Designing a minibinder against an MftR C-terminal domain-containing protein

The target is an MftR C-terminal domain-containing protein from Jatrophihabitans, possibly a single domain of it.

Target sequence: MAYDAWSGPARALARAVDTAVRAALADDLAGFTDVATELRRVEPEVLAVLLGTMTQALLERTHPDGLDSDDAEQVLAACERAAVWYPGYERDVAVLALVGALGVHPGDDGQSGGTPRVAPAAVAEHGLLLVATLLPAPRDLAPLVDAALRELHRAQTVELP

Starting binder sequence: RKSSWGRLGEEELRELFARLHARLVEILEEAEREGLSPEEVERRIREAWRAFEDAVDEAVAAQ

Computed backbone of the complex, before any changes:
């Protein structure tokens, strides 16, 4: 039902991200871990851009004039509180995911900036936790995922088949 | 007080975030290599974020 406008791998990606975020909202460690493991086969750059676009959209609603360090600390504190169920939560990785999301844009051809040396899977997992933390309600998730995919598809060739 | 990152061009802001991101990666690598305490890691992260805010302010002022 949700994401029926997408096909094949793009629909599968949307459903996996949706499932992972809903698992995080439900404090469901087993469900989150299973889907996060499946997401490891996705190109890390594609997943980072998708999650970063979603995070930017959520932050524009709550911080339209931008973020300072106090705002960022408040977001990270909220994420830490929401993620007490998740033993893999690391504040420093959450910071890295947040800053990465703020630097992402749909026209990125890759390789701008430094080469990441922190495990991409951990960064993606924390990106999912950030989305769950910032999401106002579960019903807002499907439109958010759909909009982020449309933005990426329109602006650049997403490496989804 | 607050950085006006929305007043920068998209490419300028992206570069500043990329610099901050690269510095954060270095800090985490330093922490692992040197066995930094959590307090020292937090201090270095705050310094990196402050430097980013200063760079944004300087870039806005130069416009």
């Amino acid at each position: 039902m949700a994401y029926d406008a997408w096909s094949g791998p793009a629909r599968a990606l949307a459903r996996a991200v949706d499932t992972a975020v809903r698992a995080a909202l439900a404090d469901d460690l087993a469900g989150f871990t299973d889907v996060a493991t499946e997401l490891r086969r996705v190109e890390p750059e594609v997943l980072a851009v998708l999650l970063g676009t979603m995070t930017q959209a959520l932050l524009e609603r709550t911080h339209p004039d931008g973020l300072d360090s106090d705002d960022a600390e408040q977001v990270l504190a909220a994420c830490e509180r929401a993620a007490v169920w998740y033993p893999g939560y690391e504040r420093d990785v959450a910071v890295l995911a947040l800053v990465g999301a703020l630097g992402v844009h749909p026209g990125d051809d890759g390789q701008s900036g430094g080469t990441p040396r922190v495990a991409p899977a951990a960064v993606a997992e924390h990106g999912l936790l950030l989305v769950a933390t910032l999401l106002p309600a579960p019903r807002d998730l499907a439109p958010l995922v759909d909009a982020a995919l449309r933005e990426l598809h329109r602006a650049q060739t997403v490496e989804l088949p | 007080r607050k950085s006006s990152w929305g007043r920068l061009g998209e490419e300028e802001l992206r570069e500043l975030f990329a610099r901050l991101h690269a510095r954060l990666v270095e800090i985490l690598e330093e922490a692992e290599r040197e066995g930094l305490s959590p307090e020292e890691v937090e201090r270095r992260i705050r310094e990196a974020w402050r430097a980013f805010e200063d760079a944004v302010d300087e870039a806005v002022a130069a416009q």

Every structure and every effect on binding described here comes from computation, with no experiment behind it.

The first mutant of the binder, E10L/R14V/L24F, is predicted to be deleterious. All three positions lie in helix 2, where Arg14 rests against target His105, Leu24 meets target Val99, and Glu10 has no stable partner. The mutant cannot be placed reliably on the target. A shorter side chain at 14 or a bulkier one at 24 could be responsible, but the effects cannot be separated.

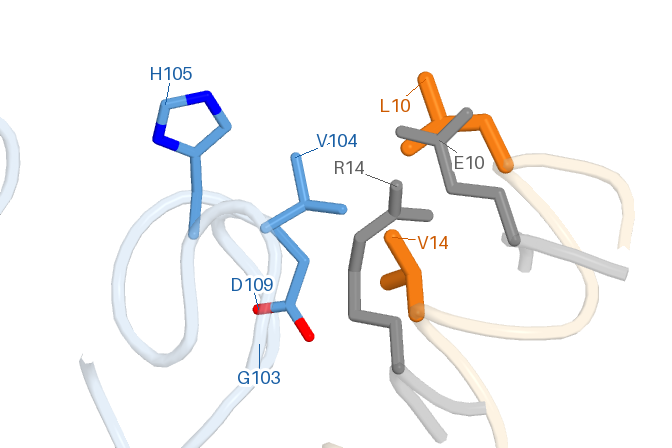
R14V and E10L near target Gly103, Val104 and His105, with old side chains in gray, new ones in orange and target residues in blue. The close-ups each come from a single predicted structure, whose polar contacts are dashed; the text counts only contacts that most of the models share.

L28E, again made from the starting design, comes out behind in the prediction. Leu28, in helix 2, lies against target Asp92 and Leu96, and with glutamate there the binder finds no dependable placement. Putting a negative charge beside an aspartate and a nonpolar leucine is the likely problem.

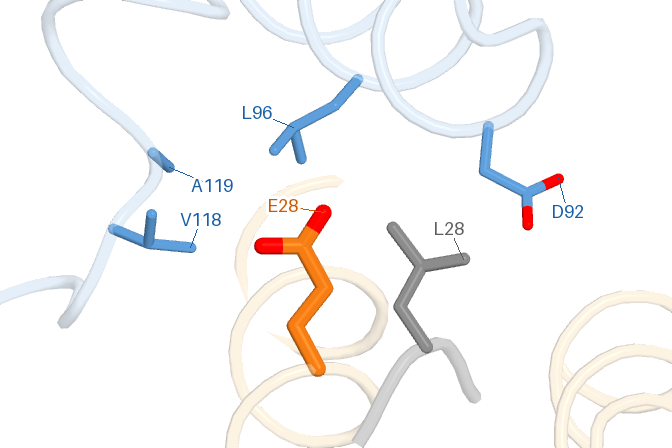
L28E with target Asp92, Leu96 and Val118.

K2Y is predicted to be neutral. Lys2, in the binder's N-terminal loop, forms a salt bridge with target Asp71, whereas tyrosine finds no lasting partner. Binder Trp5 picks up a contact with target Leu102, so the salt bridge may be either compensated or of little value here. Lys2 stays.

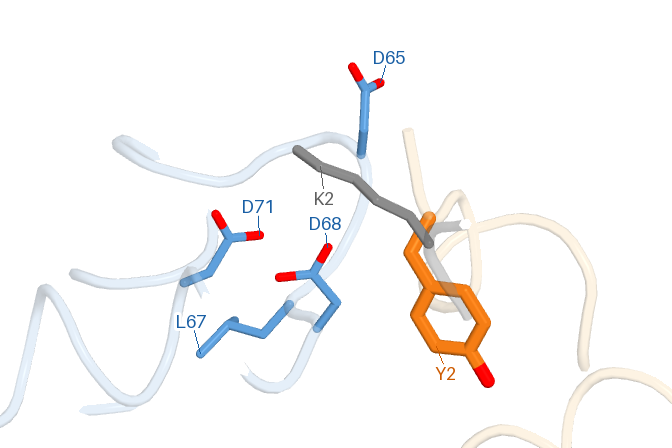
K2Y with target Asp65, Asp68 and Asp71.

L20T is harmless in the prediction. Threonine at this helix 2 position sits against target Val99 as leucine does, while binder Trp5 and Leu24 gain contacts with target Leu102 and Leu96, respectively. A small branched side chain with a methyl group seems sufficient. With no advantage to the change, the starting design remains the best so far.

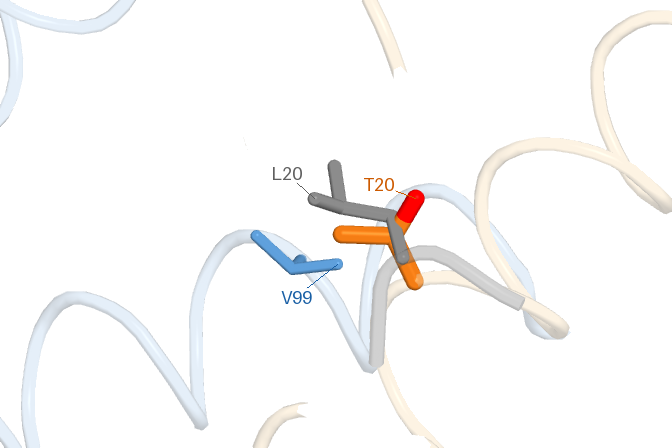
L20T beside target Val99.

S3G gives a predicted gain. Both serine and glycine at this helix 1 position only graze target Asp65, so the local contacts do not explain the result. Farther away, binder Leu28 now reaches target Val118, perhaps because a more flexible backbone lets the binder settle differently. Gly3 is carried forward.

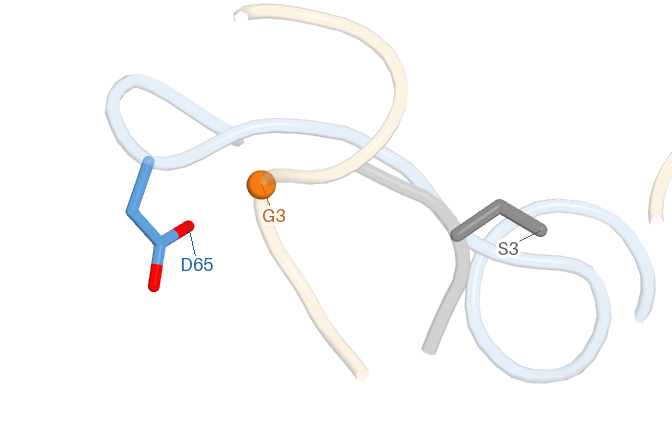
S3G near target Asp65, with the old binder laid onto the new pose.

R14E/L28V/I45K is a much poorer predicted binder than the S3G design. Before mutation, Arg14 contacts target Gly103 and His105, Leu28 contacts target Asp92 and Val118, and Ile45 in helix 3 also meets that aspartate. The mutant reverses one charge, trims a nonpolar side chain and replaces another with lysine. No credible complex emerges, and the blame cannot be assigned to any one change.

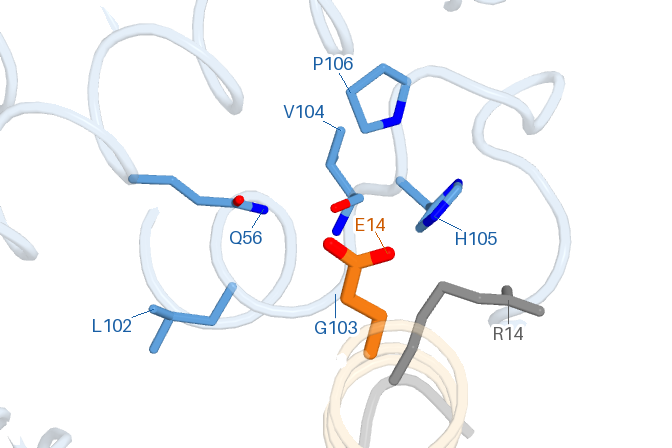
R14E with target Gln56, Gly103 and His105.

For W5Y/R14D/F17L, the prediction is a large loss. Trp5 in helix 1 lies over target Leu67 and Asp68, while in helix 2 Arg14 meets target Gly103 and His105 and Phe17 covers target Leu102 and Gly103. All three side chains shrink, which plausibly removes too much contact surface, although the mutant's position is too uncertain to show this.

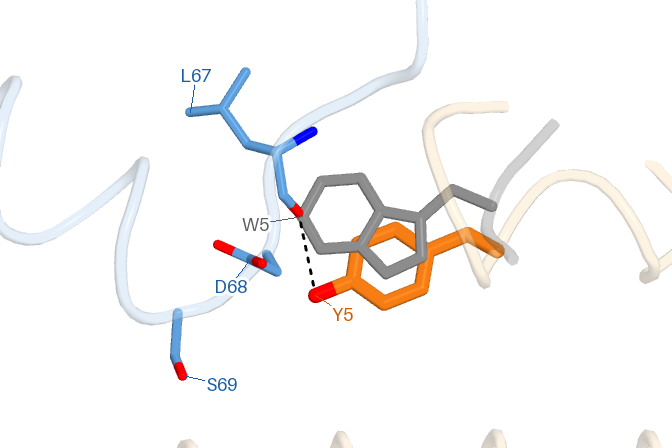
W5Y with target Leu67, Asp68 and Ser69.

G3P/S4L/V25A is predicted to be harmful. In helix 1, Pro3 presses more closely on target Asp65 than glycine does, and Leu4 reaches target Gly66 where serine has no partner. In helix 2, Val25 contacts target Leu96 and Arg117, but alanine only brushes Leu96. The binder shifts, bringing its Leu28 onto target Leu96 and its Glu53 into a hydrogen bond with target Ser69. New contacts thus need not improve a design, and losing Val25 or Gly3 may outweigh them.

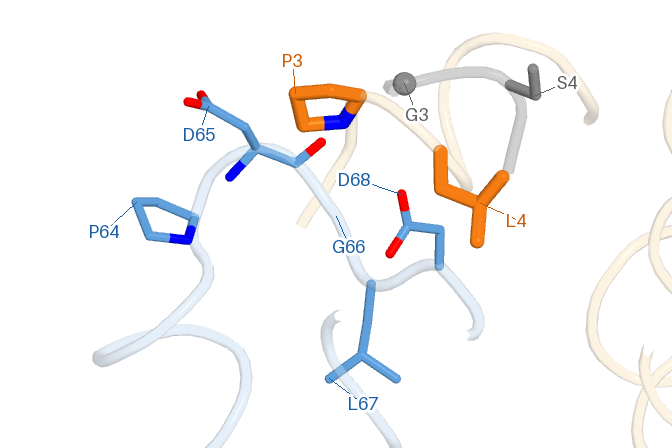
S4L and G3P with target Pro64, Asp65 and Gly66.

K2L/L20Y/E29D comes out far behind in the prediction. In the best design so far, Lys2 and Glu29 (helix 2) form salt bridges with target Asp71 and Arg117, respectively, and Leu20 touches target Val99. Leucine cannot pair with a charge, aspartate has less reach than glutamate, and tyrosine may crowd the valine. Without a trustworthy structure for the mutant, each remains only a possible cause.

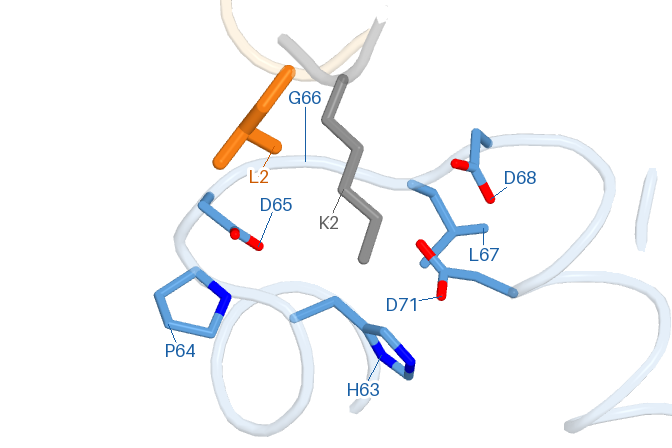
K2L near target Asp65, Asp68 and Asp71, with the mutant laid onto the earlier design's pose.

E53D is predicted to be beneficial. Glu53, in helix 3, only skims target Asp68 and Ser69 in the S3G design, whereas aspartate hydrogen-bonds to Ser69. The charge is unchanged, so the shorter side chain probably positions its carboxylate better. Elsewhere, binder Leu28 trades target Asp92 for Leu96, and binder Arg14 loosens from target Gly103. Asp53 joins Gly3 in the best design so far.

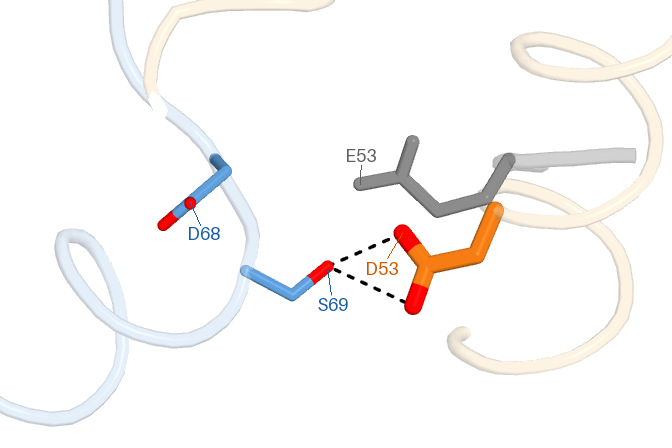
E53D with target Asp68 and Ser69.

R14Y makes a better predicted binder. By now Arg14 has just a glancing contact with target Gly103. Tyrosine lies against His105 and Pro106 in a target loop and hydrogen-bonds to target Gln56, suggesting that a flat ring with a polar tip suits this site. Hydrogen bonds also appear from binder Glu11 to target His105, from binder Trp49 to target Ser69, and between the backbones of binder Trp5 and target Leu67, although binder Lys2 loses its salt bridge. Tyr14 is carried forward.

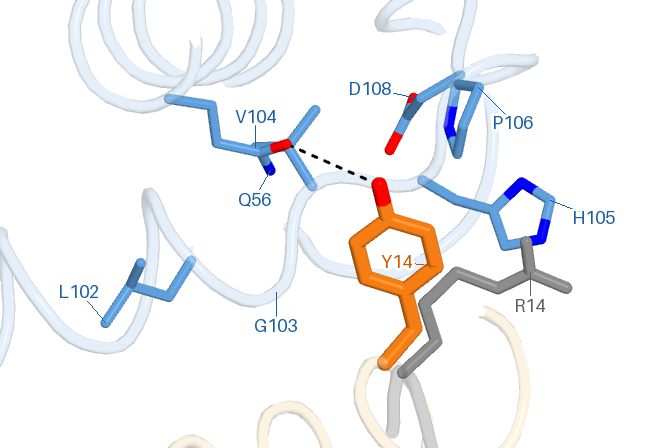
R14Y with target Gln56, His105 and Pro106.

Y14F/L20Q/E29S is predicted to be strongly deleterious. Phenylalanine lacks the hydroxyl that Tyr14 offers target Gln56, glutamine brings a polar amide to the position facing target Val99, and serine cannot keep the salt bridge from Glu29 to target Arg117. Any of these could matter, and the mutant has no well-defined binding mode to help distinguish them.

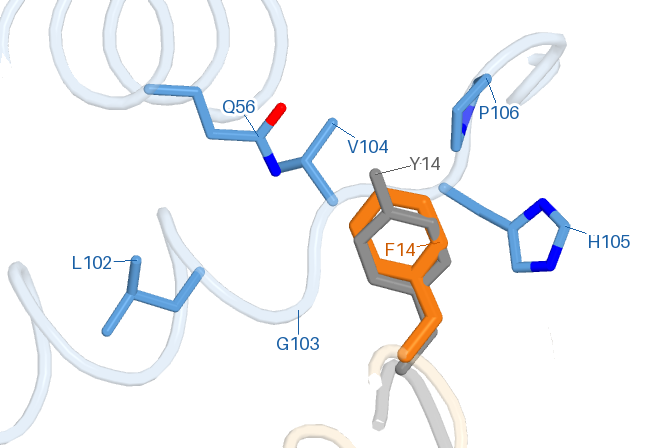
Y14F with target Gln56, His105 and Pro106.

W49F brings a predicted loss. Trp49, in helix 3, spans target Ser69, Ala72, Val95 and Val99 and hydrogen-bonds to the serine. Phenylalanine keeps only the valines. The smaller ring and missing indole NH probably account for the loss, despite a new contact between binder Phe17 and target Gly103.

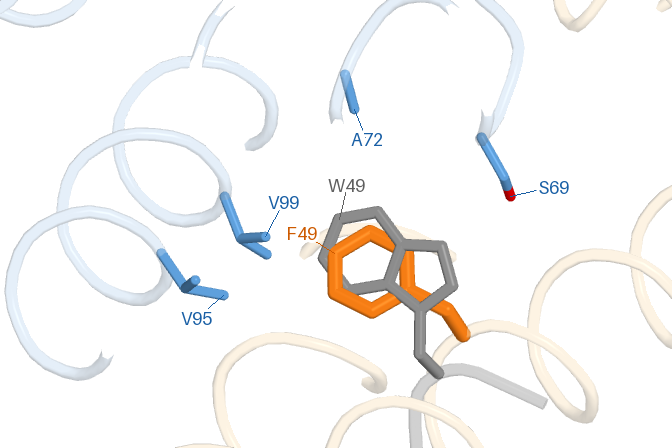
W49F with target Ser69, Ala72, Val95 and Val99.

L20H falls far behind in the prediction. Histidine still touches target Val99, but binder Leu24 loses target Leu96, and binder Trp5 loses both target Ser69 and its backbone hydrogen bond to target Leu67. Binder Leu28 gains target Asp92. Since threonine is tolerated in the starting design, polarity alone is an unlikely explanation. A rigid polar ring may fit poorly against the valine and disturb how the binder sits.

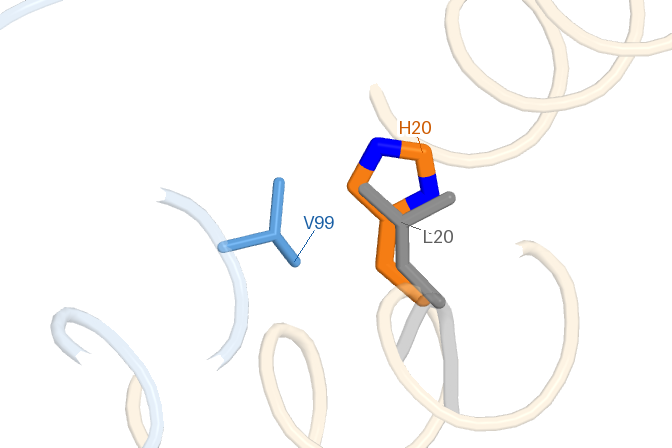
L20H beside target Val99.

Y14V/L20Y/E29S is predicted to be very harmful. Valine removes the ring and hydroxyl that engage target His105, Pro106 and Gln56, tyrosine adds bulk opposite target Val99, and serine gives up the charge paired with target Arg117. No reliable complex results. This agrees with position 20 disfavoring rings, though it does not isolate that effect.

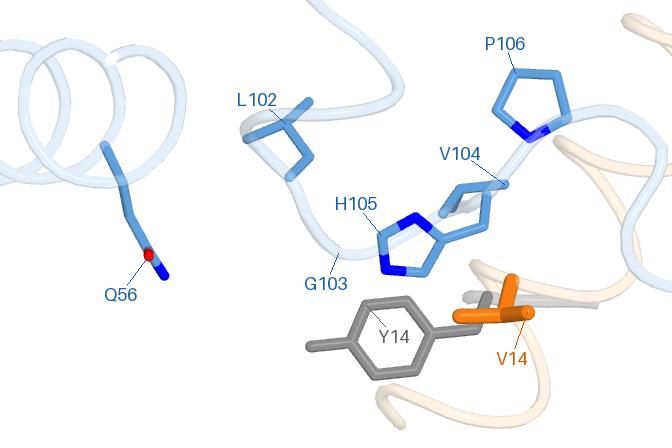
Y14V with target Gln56, His105 and Pro106.

W5F/V41F/D53E produces a large predicted loss. In the best design so far, Trp5 contacts target Leu67, Asp68, Ser69 and Leu102, Val41 in helix 3 just reaches target Asp92, and Asp53 hydrogen-bonds to target Ser69. The mutant's placement is unresolved. Undoing the favorable E53D probably contributes, but the smaller ring at 5 and the added bulk at 41 may too.

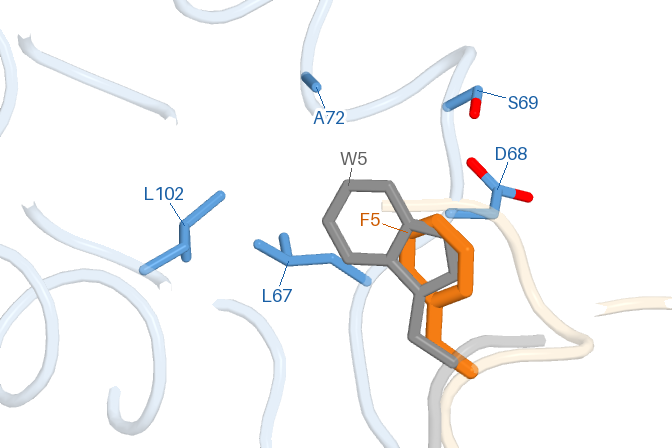
W5F near target Leu67, Asp68, Ser69 and Leu102, with the mutant laid onto the earlier design's pose.

With E11K, the design is a poorer predicted binder. Glu11, in helix 2, leans on target His105 and hydrogen-bonds to it, while lysine makes no persistent contact. A carboxylate can accept a hydrogen bond from histidine and a charged amine cannot, which may explain the loss. A new contact between binder Leu28 and target Asp92 does not make up for it, and Glu11 stays.

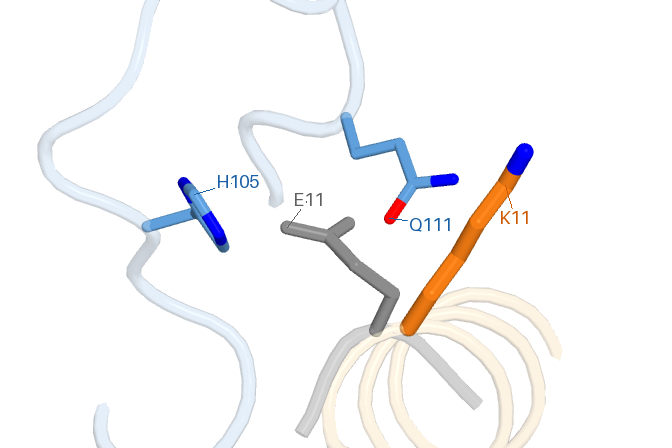
E11K with target His105 and Gln111.

F17Y/L28V/A51E comes out ahead in the prediction. Tyr17 keeps the phenylalanine's contact with target Leu102 and adds a hydrogen bond to the backbone of target Leu67. Val28 holds target Leu96 but lets go of Val118, and position 51 in helix 3 has no stable partner before or after. Binder Lys2 regains its salt bridge with target Asp71, touches Asp68 and hydrogen-bonds to the Gly66 backbone. Binder Trp5 loses its backbone bond to target Leu67 and its contacts with Ser69 and Leu102. The new hydroxyl is an appealing explanation, but no mutant tests it alone. All three mutations are kept.

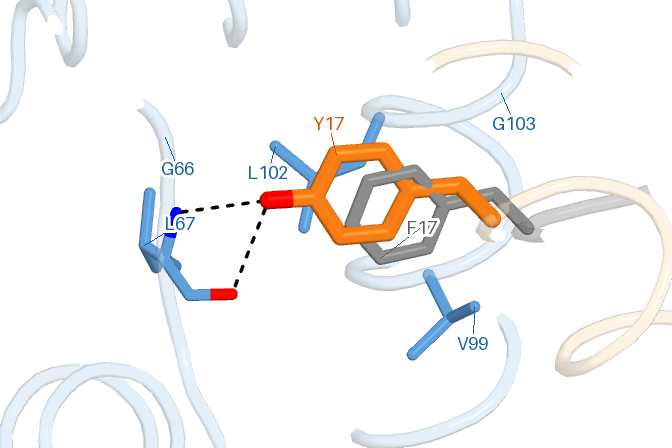
F17Y with target Leu67, Leu102 and Gly103.

E10R/Y14R/W49F is predicted to be helpful. Arg10 lightly touches target Glu60, where glutamate has no partner. Arg14 meets target Gly103 and His105 in place of the tyrosine's His105 and Pro106. Phe49 keeps target Ser69, Ala72 and Val99 and exchanges Asp68 for Val95. Binder Asp53 also settles against target Ser69, while binder Trp5 leaves target Gly66.

All three mutations are kept, even though earlier single mutants favor both Tyr14 and Trp49. In the design this mutant is made from, however, those residues no longer hydrogen-bond to target Gln56 and Ser69, so replacing them may cost less. A positive charge near target Glu60 could also help, but the credit belongs to the combination.

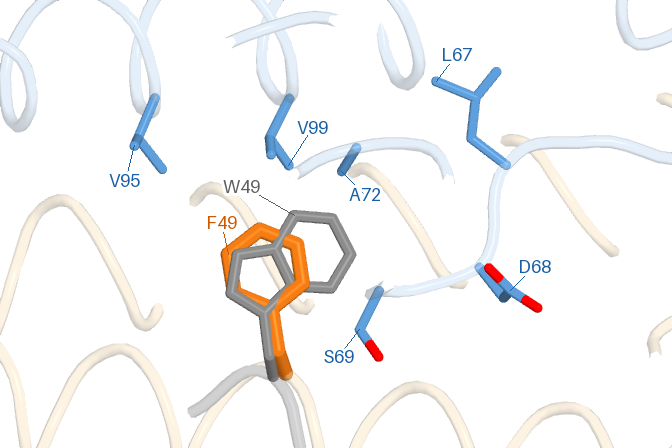
W49F with target Ser69, Ala72, Val95 and Val99.

That mutant is the best design overall, with a confidently modelled interface and far better predicted binding than the start. It carries S3G/E10R/F17Y/L28V/W49F/A51E/E53D, with position 14 back at arginine.

Final binder sequence: RKGSWGRLGREELRELYARLHARLVEIVEEAEREGLSPEEVERRIREAFREFDDAVDEAVAAQ

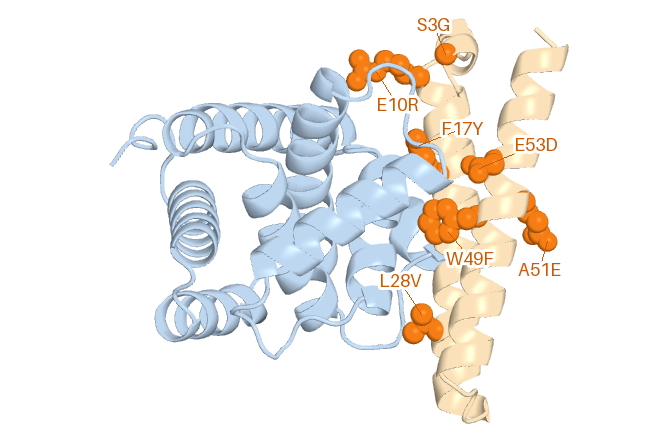
The final complex, with the target in pale blue, the binder in pale orange and side chains that differ from the start as orange spheres.

Against this target, the predictions favor a largely nonpolar face over the helix bearing target Val95, Leu96 and Val99, supplied by binder Leu20, His21, Leu24, Val28 and Phe49. Position 20 takes leucine or the compact threonine, and position 28 an aliphatic side chain. Position 49 suits an aromatic ring, with the choice of tryptophan or phenylalanine depending on the rest of the design.

Along target Gly66 to Asp71, the predictions favor well-placed polar groups: a short carboxylate at binder position 53 for target Ser69 and, less certainly, a tyrosine at 17 for the backbone of target Leu67. Binder Trp5 covers this stretch, glycine is preferred to serine at 3, and Lys2 pairs with target Asp71, though it is replaceable in the starting design. Near target His105, glutamate is preferred to lysine at binder position 11, and tyrosine or arginine serves at 14, according to context.

The clearest things to avoid in the predictions are histidine at binder position 20, a negative charge at 28 and lysine at 11. Tyrosine or glutamine at 20, small or acidic residues at 14, smaller rings at 5 and replacements for Glu29 are also suspect, although they appear only in combination with other mutations.